# Shaping a minibinder for ribosome-binding factor A

The target is bacterial ribosome-binding factor A.

Target sequence: MSKRTEQIGGIIAKIISKILRDEIRDPRLGGLITITGVDVSKDLRNARVYWSVIGDEEVWREAEDGFKKAKGYIQRLVAQRLILKVTPRLEFVPDHTMERAQRIEMIIEELTHKDGE

Starting binder: SAAETLEKAIRIARKFLRDLDLSPRQRKSARRQLRRLKRMKNSGDYSGPQVKRMYQQLRFHYPIFPPYFRRDQ

In silico complex, binder last:
Amino acid sequence: MSKRTEQIGGIIAKIISKILRDEIRDPRLGGLITITGVDVSKDLRNARVYWSVIGDEEVWREAEDGFKKAKGYIQRLVAQRLILKVTPRLEFVPDHTMERAQRIEMIIEELTHKDGE
Amino acid sequence: SAAETLEKAIRIARKFLRDLDLSPRQRKSARRQLRRLKRMKNSGDYSGPQVKRMYQQLRFHYPIFPPYFRRDQ
Repeated sequence: MSKRTEQIGGIIAKIISKILRDEIRDPRLGGLITITGVDVSKDLRNARVYWSVIGDEEVWREAEDGFKKAKGYIQRLVAQRLILKVTPRLEFVPDHTMERAQRIEMIIEELTHKDGE
Repeated sequence: SAAETLEKAIRIARKFLRDLDLSPRQRKSARRQLRRLKRMKNSGDYSGPQVKRMYQQLRFHYPIFPPYFRRDQ
């Protein structure tokens, strides 16, 4: 079951990545967006789609708005390409892991970095 | 140095355009990132933290961009 959900998650990630490249005209989703992971629920009814984008806070906000607008369209395209009896309902979640890790690293450097301390 | 980090960021931004099969909008976004980095280099108008953030975003995204977008090597 967990191997199956991992396989389905990987397939969804590939499908959504191709949709973003080939099927989306919304400029808010035209950025350099990476699908960083897809967590499919054990019952296969839900999938969290983690995404990241290159840019500042405005670019991130635009992408969030773009995903909200395009959710139904993307859901429909995934259902067409993912041959299952029930397609997982998608939730698009911004992945700030890289930003958080960088901020923690900078704080640690500020607290511990001193020549001659 | 910040200048060295900026050069690394420029090189990765070029790899996005060279190596990946991007849509027209994605390609425009990559070109915009590259133009911004080049303007920073030419003007000298940037800070270390700014450059580090841009470099780390590019470094993070490039190796995990899905392989089926890549052109033949």

All structures and binding effects described here are inferred by computation, not observed in experiments.

## The loop after helix 1 and the middle of helix 3

Step 1. How does S23D+F60L compare with the starting design, the current parent?

Prediction: It ranks far worse. In the parent, the binder's loop residue S23 rests against target R21, and F60 in helix 3 lies on target T36 and M98. The variant cannot be placed reliably on the target, and the two effects cannot be separated.

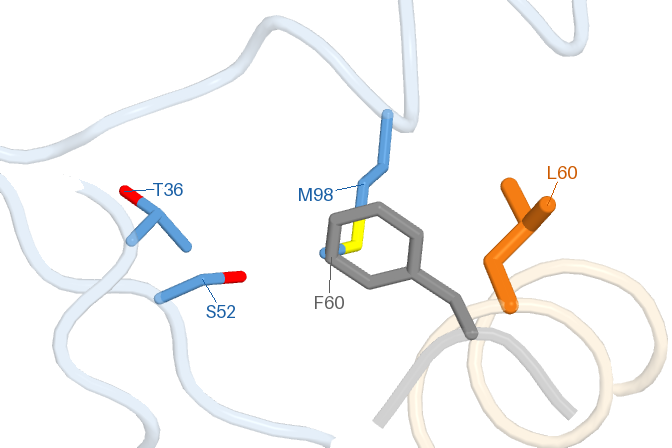
F60L beside target T36, S52 and M98, with the old side chain in gray, the new one in orange and target residues in blue. Dashes in these pictures mark polar contacts in a single prediction; the text follows the consensus of the predictions, so the two can differ.

Step 2. What does S23Q do?

Prediction: The design ranks far worse. Glutamine still touches target R21 and adds a hydrogen bond to target D22, but binder Q26 loses its contact with R21. A longer side chain may disturb the fit where the loop enters helix 2.

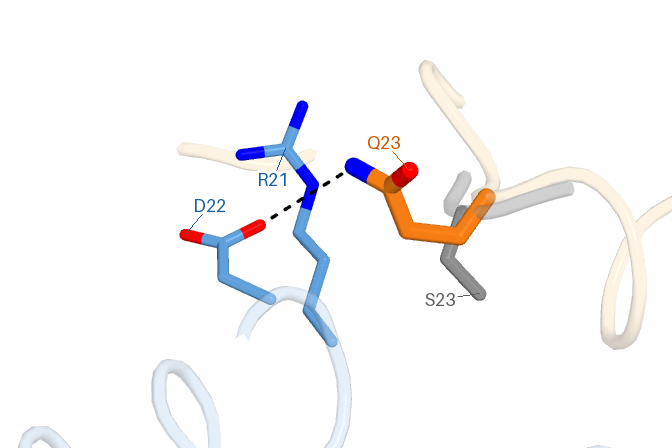
S23Q with target R21 and D22.

Step 3. How does F60V fare?

Prediction: It ranks far worse. Valine keeps target M98 but no longer reaches T36. Elsewhere, contacts shift, with binder Q33 leaving target I54 and binder Q57 leaving M98. The short, branched side chain probably cannot cover the surface that the flat ring spans.

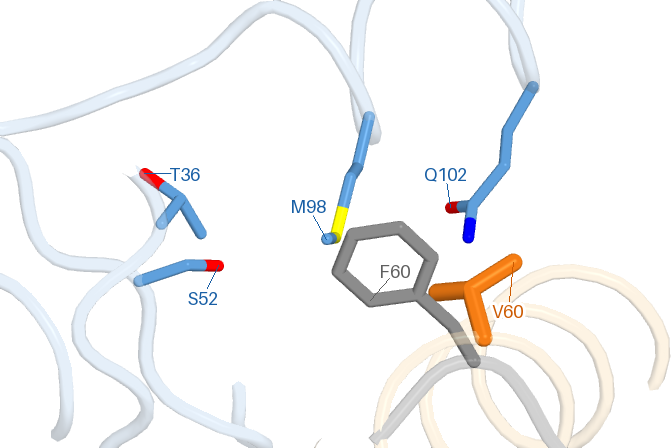
F60V near target T36, S52, M98 and Q102.

Step 4. What follows from R53Y+Q57A, both in helix 3?

Prediction: The pair ranks worse. Tyrosine keeps the hydrogen bond from binder R53 to the backbone of target G55. It replaces the salt bridge to target E99 with a hydrogen bond, bonds to W60, and lies against M98, E99 and Q102.

Alanine gives up the hydrogen bonds from binder Q57 to G55 and E99, and only grazes target I54 and M98. That loss may outweigh tyrosine's gains, though neither substitution is tested alone.

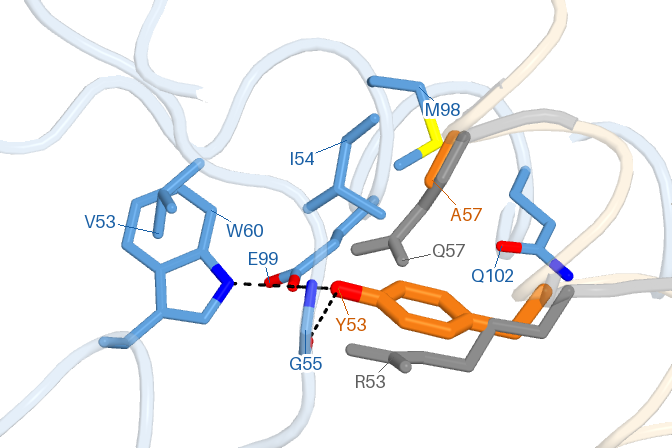
R53Y+Q57A among target V53, I54, G55, W60, M98, E99 and Q102.

## Helix 2 and the polar contacts around it

Step 5. What is the effect of R25M in the binder's helix 2?

Prediction: This design ranks better and becomes the parent. The arginine hydrogen-bonded to the backbone of the target's own R25 and lay against that residue, P27 and G30. Methionine loses the bond but settles along target R25, D26 and G30. A flexible, uncharged chain may suit this loop because it packs without bringing positive charge near a target arginine.

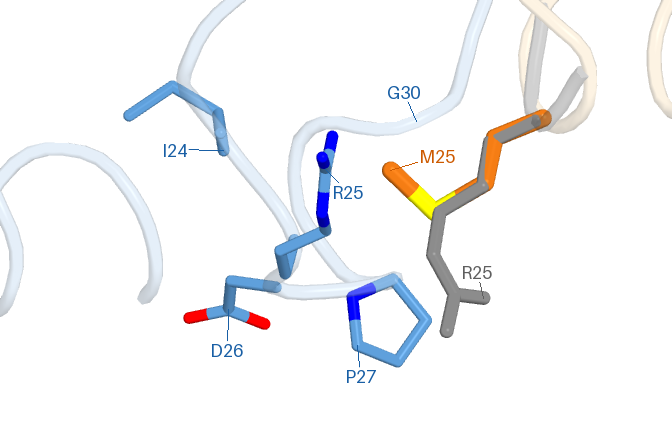
R25M against target I24, R25, D26, P27 and G30.

Step 6. With M25 in place, how does Q57L compare?

Prediction: It ranks far worse. Glutamine fits against target I54, G55 and M98 and hydrogen-bonds to the G55 backbone. Leucine cannot make that bond and only brushes target S52 through G55. Binder S29 also loses its bond to target G30, and binder Q33 leaves I54. New contacts, including a salt bridge from binder R36 to target D56, apparently do not compensate.

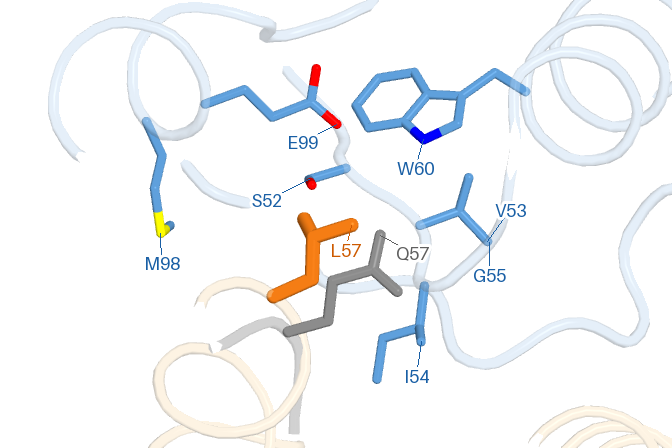
Q57L near target S52 through G55, W60, M98 and E99.

Step 7. Where does S23R+F60Y stand?

Prediction: This combination ranks far worse. Arginine forms a salt bridge with target D22 but brings its positive charge close to target R21, which binder Q26 stops touching. Tyrosine keeps the ring's contacts with target T36 and M98. Both bulk at position 23 and the added hydroxyl at 60 are possible causes.

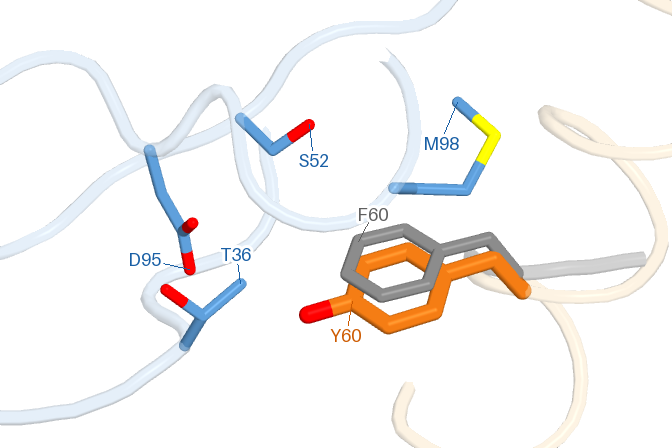
F60Y with target T36, S52, D95 and M98.

Step 8. What happens with Q57F?

Prediction: The variant ranks far worse, with no dependable bound arrangement. Phenylalanine is bulkier than glutamine and cannot replace its hydrogen bond to the backbone of target G55. As with leucine, the missing polar group is a plausible cause.

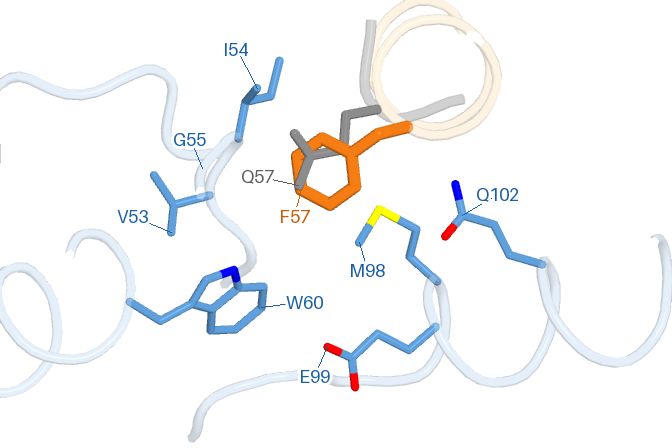
Q57F near target V53, I54, G55, W60, M98, E99 and Q102.

Step 9. How does S23E+M25S perform?

Prediction: It ranks far worse, and its position on the target is uncertain. Glutamate lengthens the residue beside target R21, while serine removes most of the chain that lay along target R25, D26 and G30. Either substitution could be responsible.

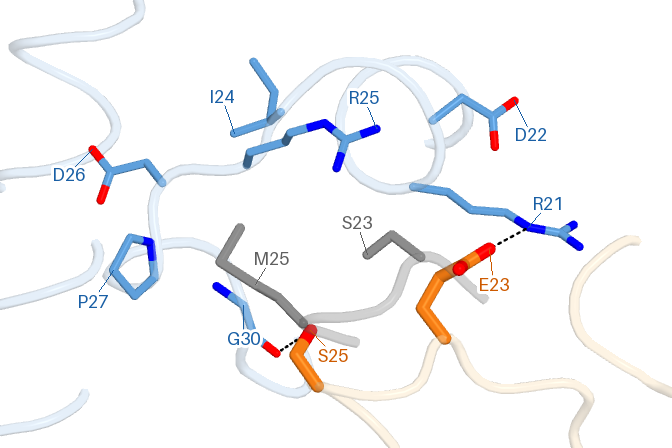
S23E+M25S beside target R21, D22, I24 through P27, and G30.

## Along helix 3

Step 10. What comes of P49A+Q56G?

Prediction: The pair ranks better, and the new parent carries both substitutions along with M25. Binder P49 had no consistent target contact, and alanine just grazes target M106. Binder Q56 lay against target Q102, whereas glycine only skims M98 and Q102. Binder Q57 regains the hydrogen bond to target E99 seen in the starting design.

These light contacts explain little. Removing proline or trimming position 56 may help helix 3 settle, but neither can be credited alone.

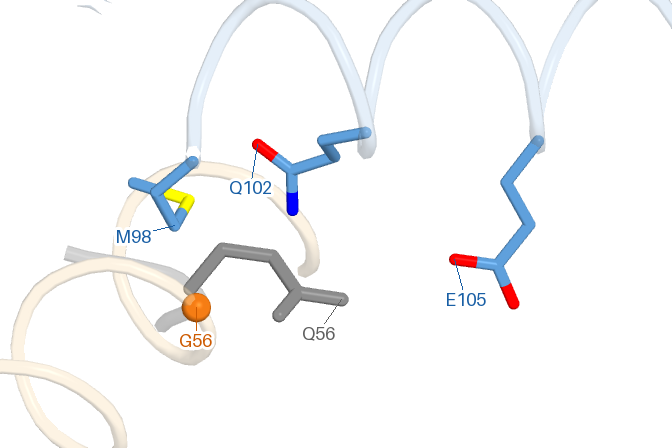
Q56G facing target M98, Q102 and E105.

Step 11. What does Y68L do near the binder's C-terminus?

Prediction: The design ranks far worse and has no reliable placement on the target. In the parent, tyrosine lies against target K14. A broad ring can pack along a lysine's hydrocarbon chain, and leucine may be too short to do the same here.

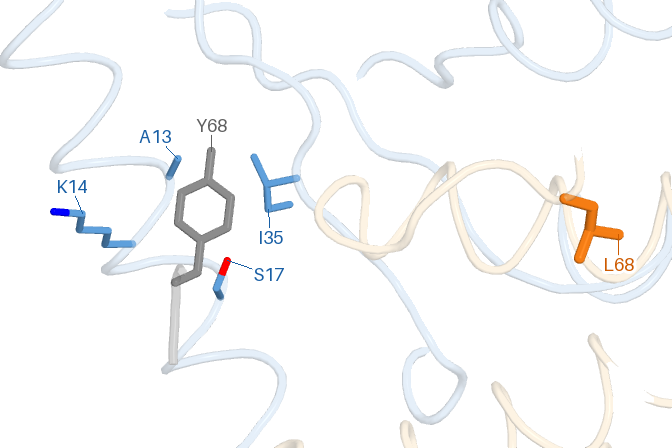
Y68L laid onto the parent's pose, near target A13, K14, S17 and I35.

Step 12. How does F60L fare on its own?

Prediction: It ranks far worse. Leucine retains target M98 and picks up Q102 but, like valine, loses T36. Both results suggest that position 60 needs the ring's reach across T36 and M98.

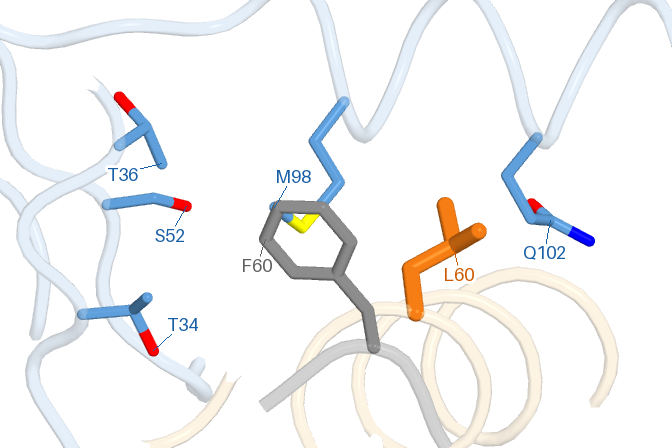
F60L among target T34, T36, S52, M98 and Q102.

Step 13. What does Q57L do now that the parent has A49 and G56?

Prediction: Again it ranks far worse. This time leucine keeps the packing against target I54 and M98, but the hydrogen bonds to G55 and E99 are gone. Binder S29 and Q33 lose the same contacts as before. Nonpolar packing alone therefore seems insufficient here.

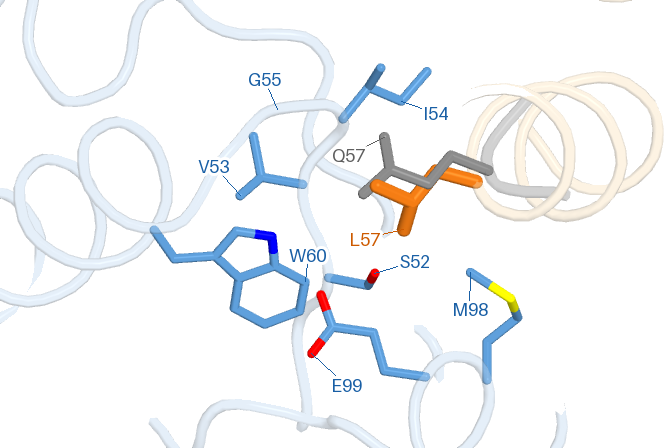
Q57L beside target S52 through G55, W60, M98 and E99.

## Around target L32, I54 and R21

Step 14. How does Q33M in helix 2 compare?

Prediction: It ranks about the same, so the parent keeps Q33. Methionine preserves the contact with target I54 and adds L32, both nonpolar partners. However, binder Q26 loses its backbone hydrogen bond with target G30, and binder S29 leaves target G31. The gain and losses may cancel.

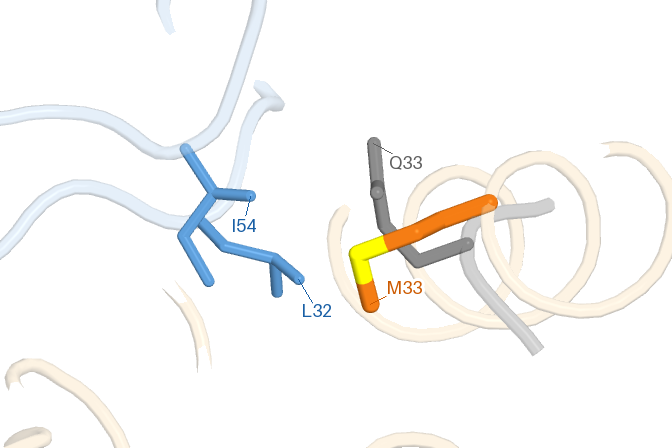
Q33M with target L32 and I54.

Step 15. What is the result of S23Q in this parent?

Prediction: The variant ranks far worse. Glutamine touches target R21 as serine did, but binder Q26 again loses R21, and binder S29 loses target G31. A new backbone hydrogen bond from binder Y68 to R21 apparently cannot offset this. The repeat supports a need for a small residue at 23.

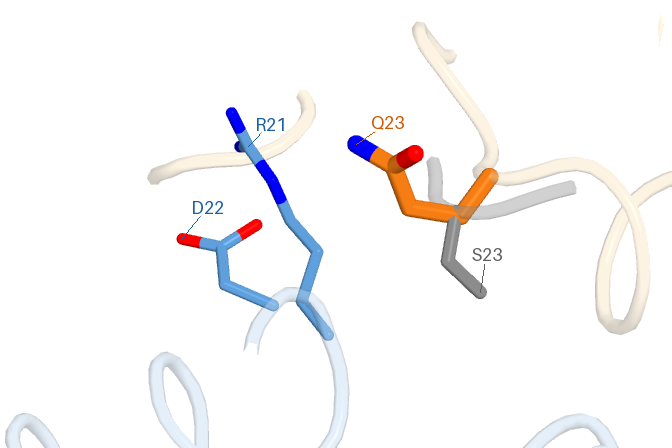
S23Q next to target R21 and D22.

Step 16. How does Q57L+F65L turn out?

Prediction: It ranks far worse. L57 again keeps its packing on target I54 and M98 without the bonds to G55 and E99. In helix 3, binder F65 lay on target L32, whereas leucine meets T34 instead. The salt bridge from binder K52 to target E109 also disappears. Since Q57L alone ranks far worse, this says little about F65L.

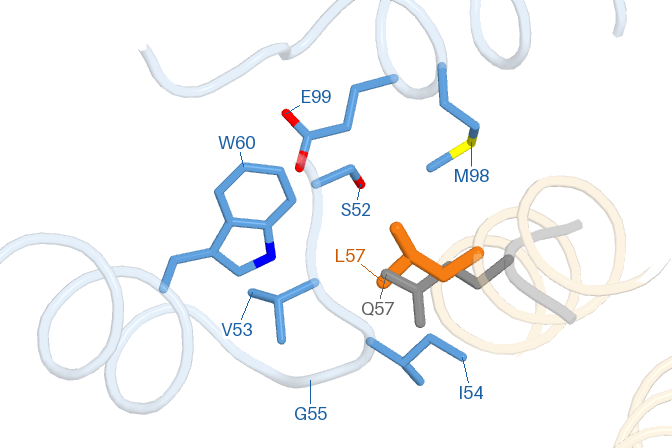
Q57L with target S52 through G55, W60, M98 and E99.

Step 17. What is the effect of K52R+F65L, both in helix 3?

Prediction: This pair ranks worse, leaving the parent unchanged. Arginine keeps lysine's backbone hydrogen bond to target Q102 and touches M106, but loses the salt bridge to E109. Leucine only grazes target L32, I33 and T34, and binder Y68 leaves target K14. Either the lost charge pair or the missing ring could account for the decline.

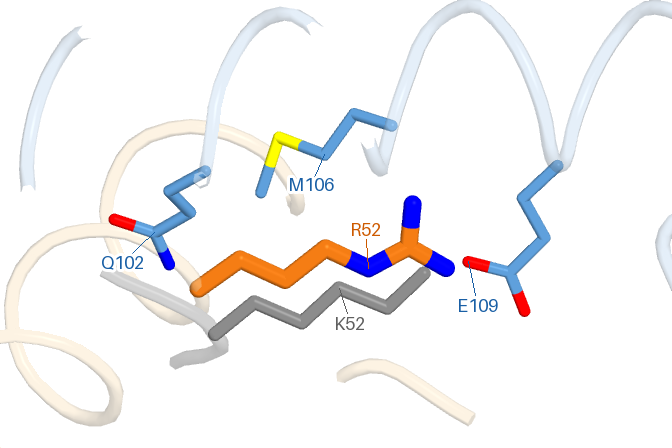
K52R near target Q102, M106 and E109.

## What the target wants

The best design carries R25M+P49A+Q56G. It ranks far better than the start, with a confidently predicted interface.

Final binder: SAAETLEKAIRIARKFLRDLDLSPMQRKSARRQLRRLKRMKNSGDYSGAQVKRMYGQLRFHYPIFPPYFRRDQ

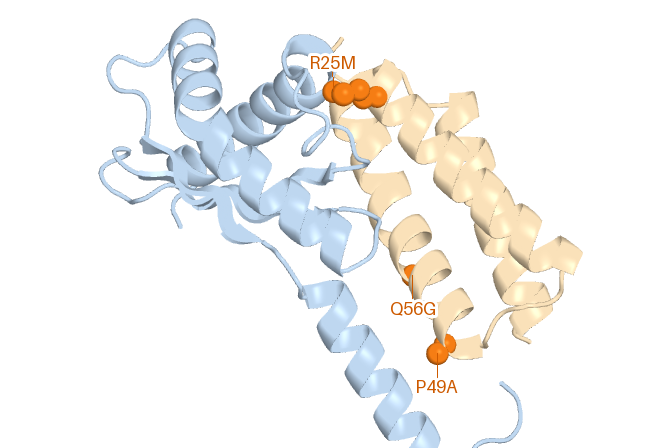
The whole final complex, with the target in pale blue, the binder in pale orange and side chains that differ from the start as orange spheres.

The predictions favor a helix 3 that combines aromatic packing with well-placed polar groups. Binder Q57 supplies an amide for target G55 and E99, F60 spans target T36 and M98, and Y68 lies along target K14. Evidence for F65 on target L32 and K52 opposite target E109 is weaker, coming only from paired substitutions. Binder F16, D21, H61, I64 and F69 also contact the target, but their preferences are untested.

Elsewhere in the binder, the predictions favor small serine at 23 and uncharged methionine at 25, with A49 and G56 supported only as a pair. Position 33 accepts glutamine or methionine. They argue against longer side chains at 23, nonpolar replacements at 57, and aliphatic residues in place of the rings at 60 and 68. New contacts appear to offer little when they disturb helix 2's fit against target R21, G30 and G31.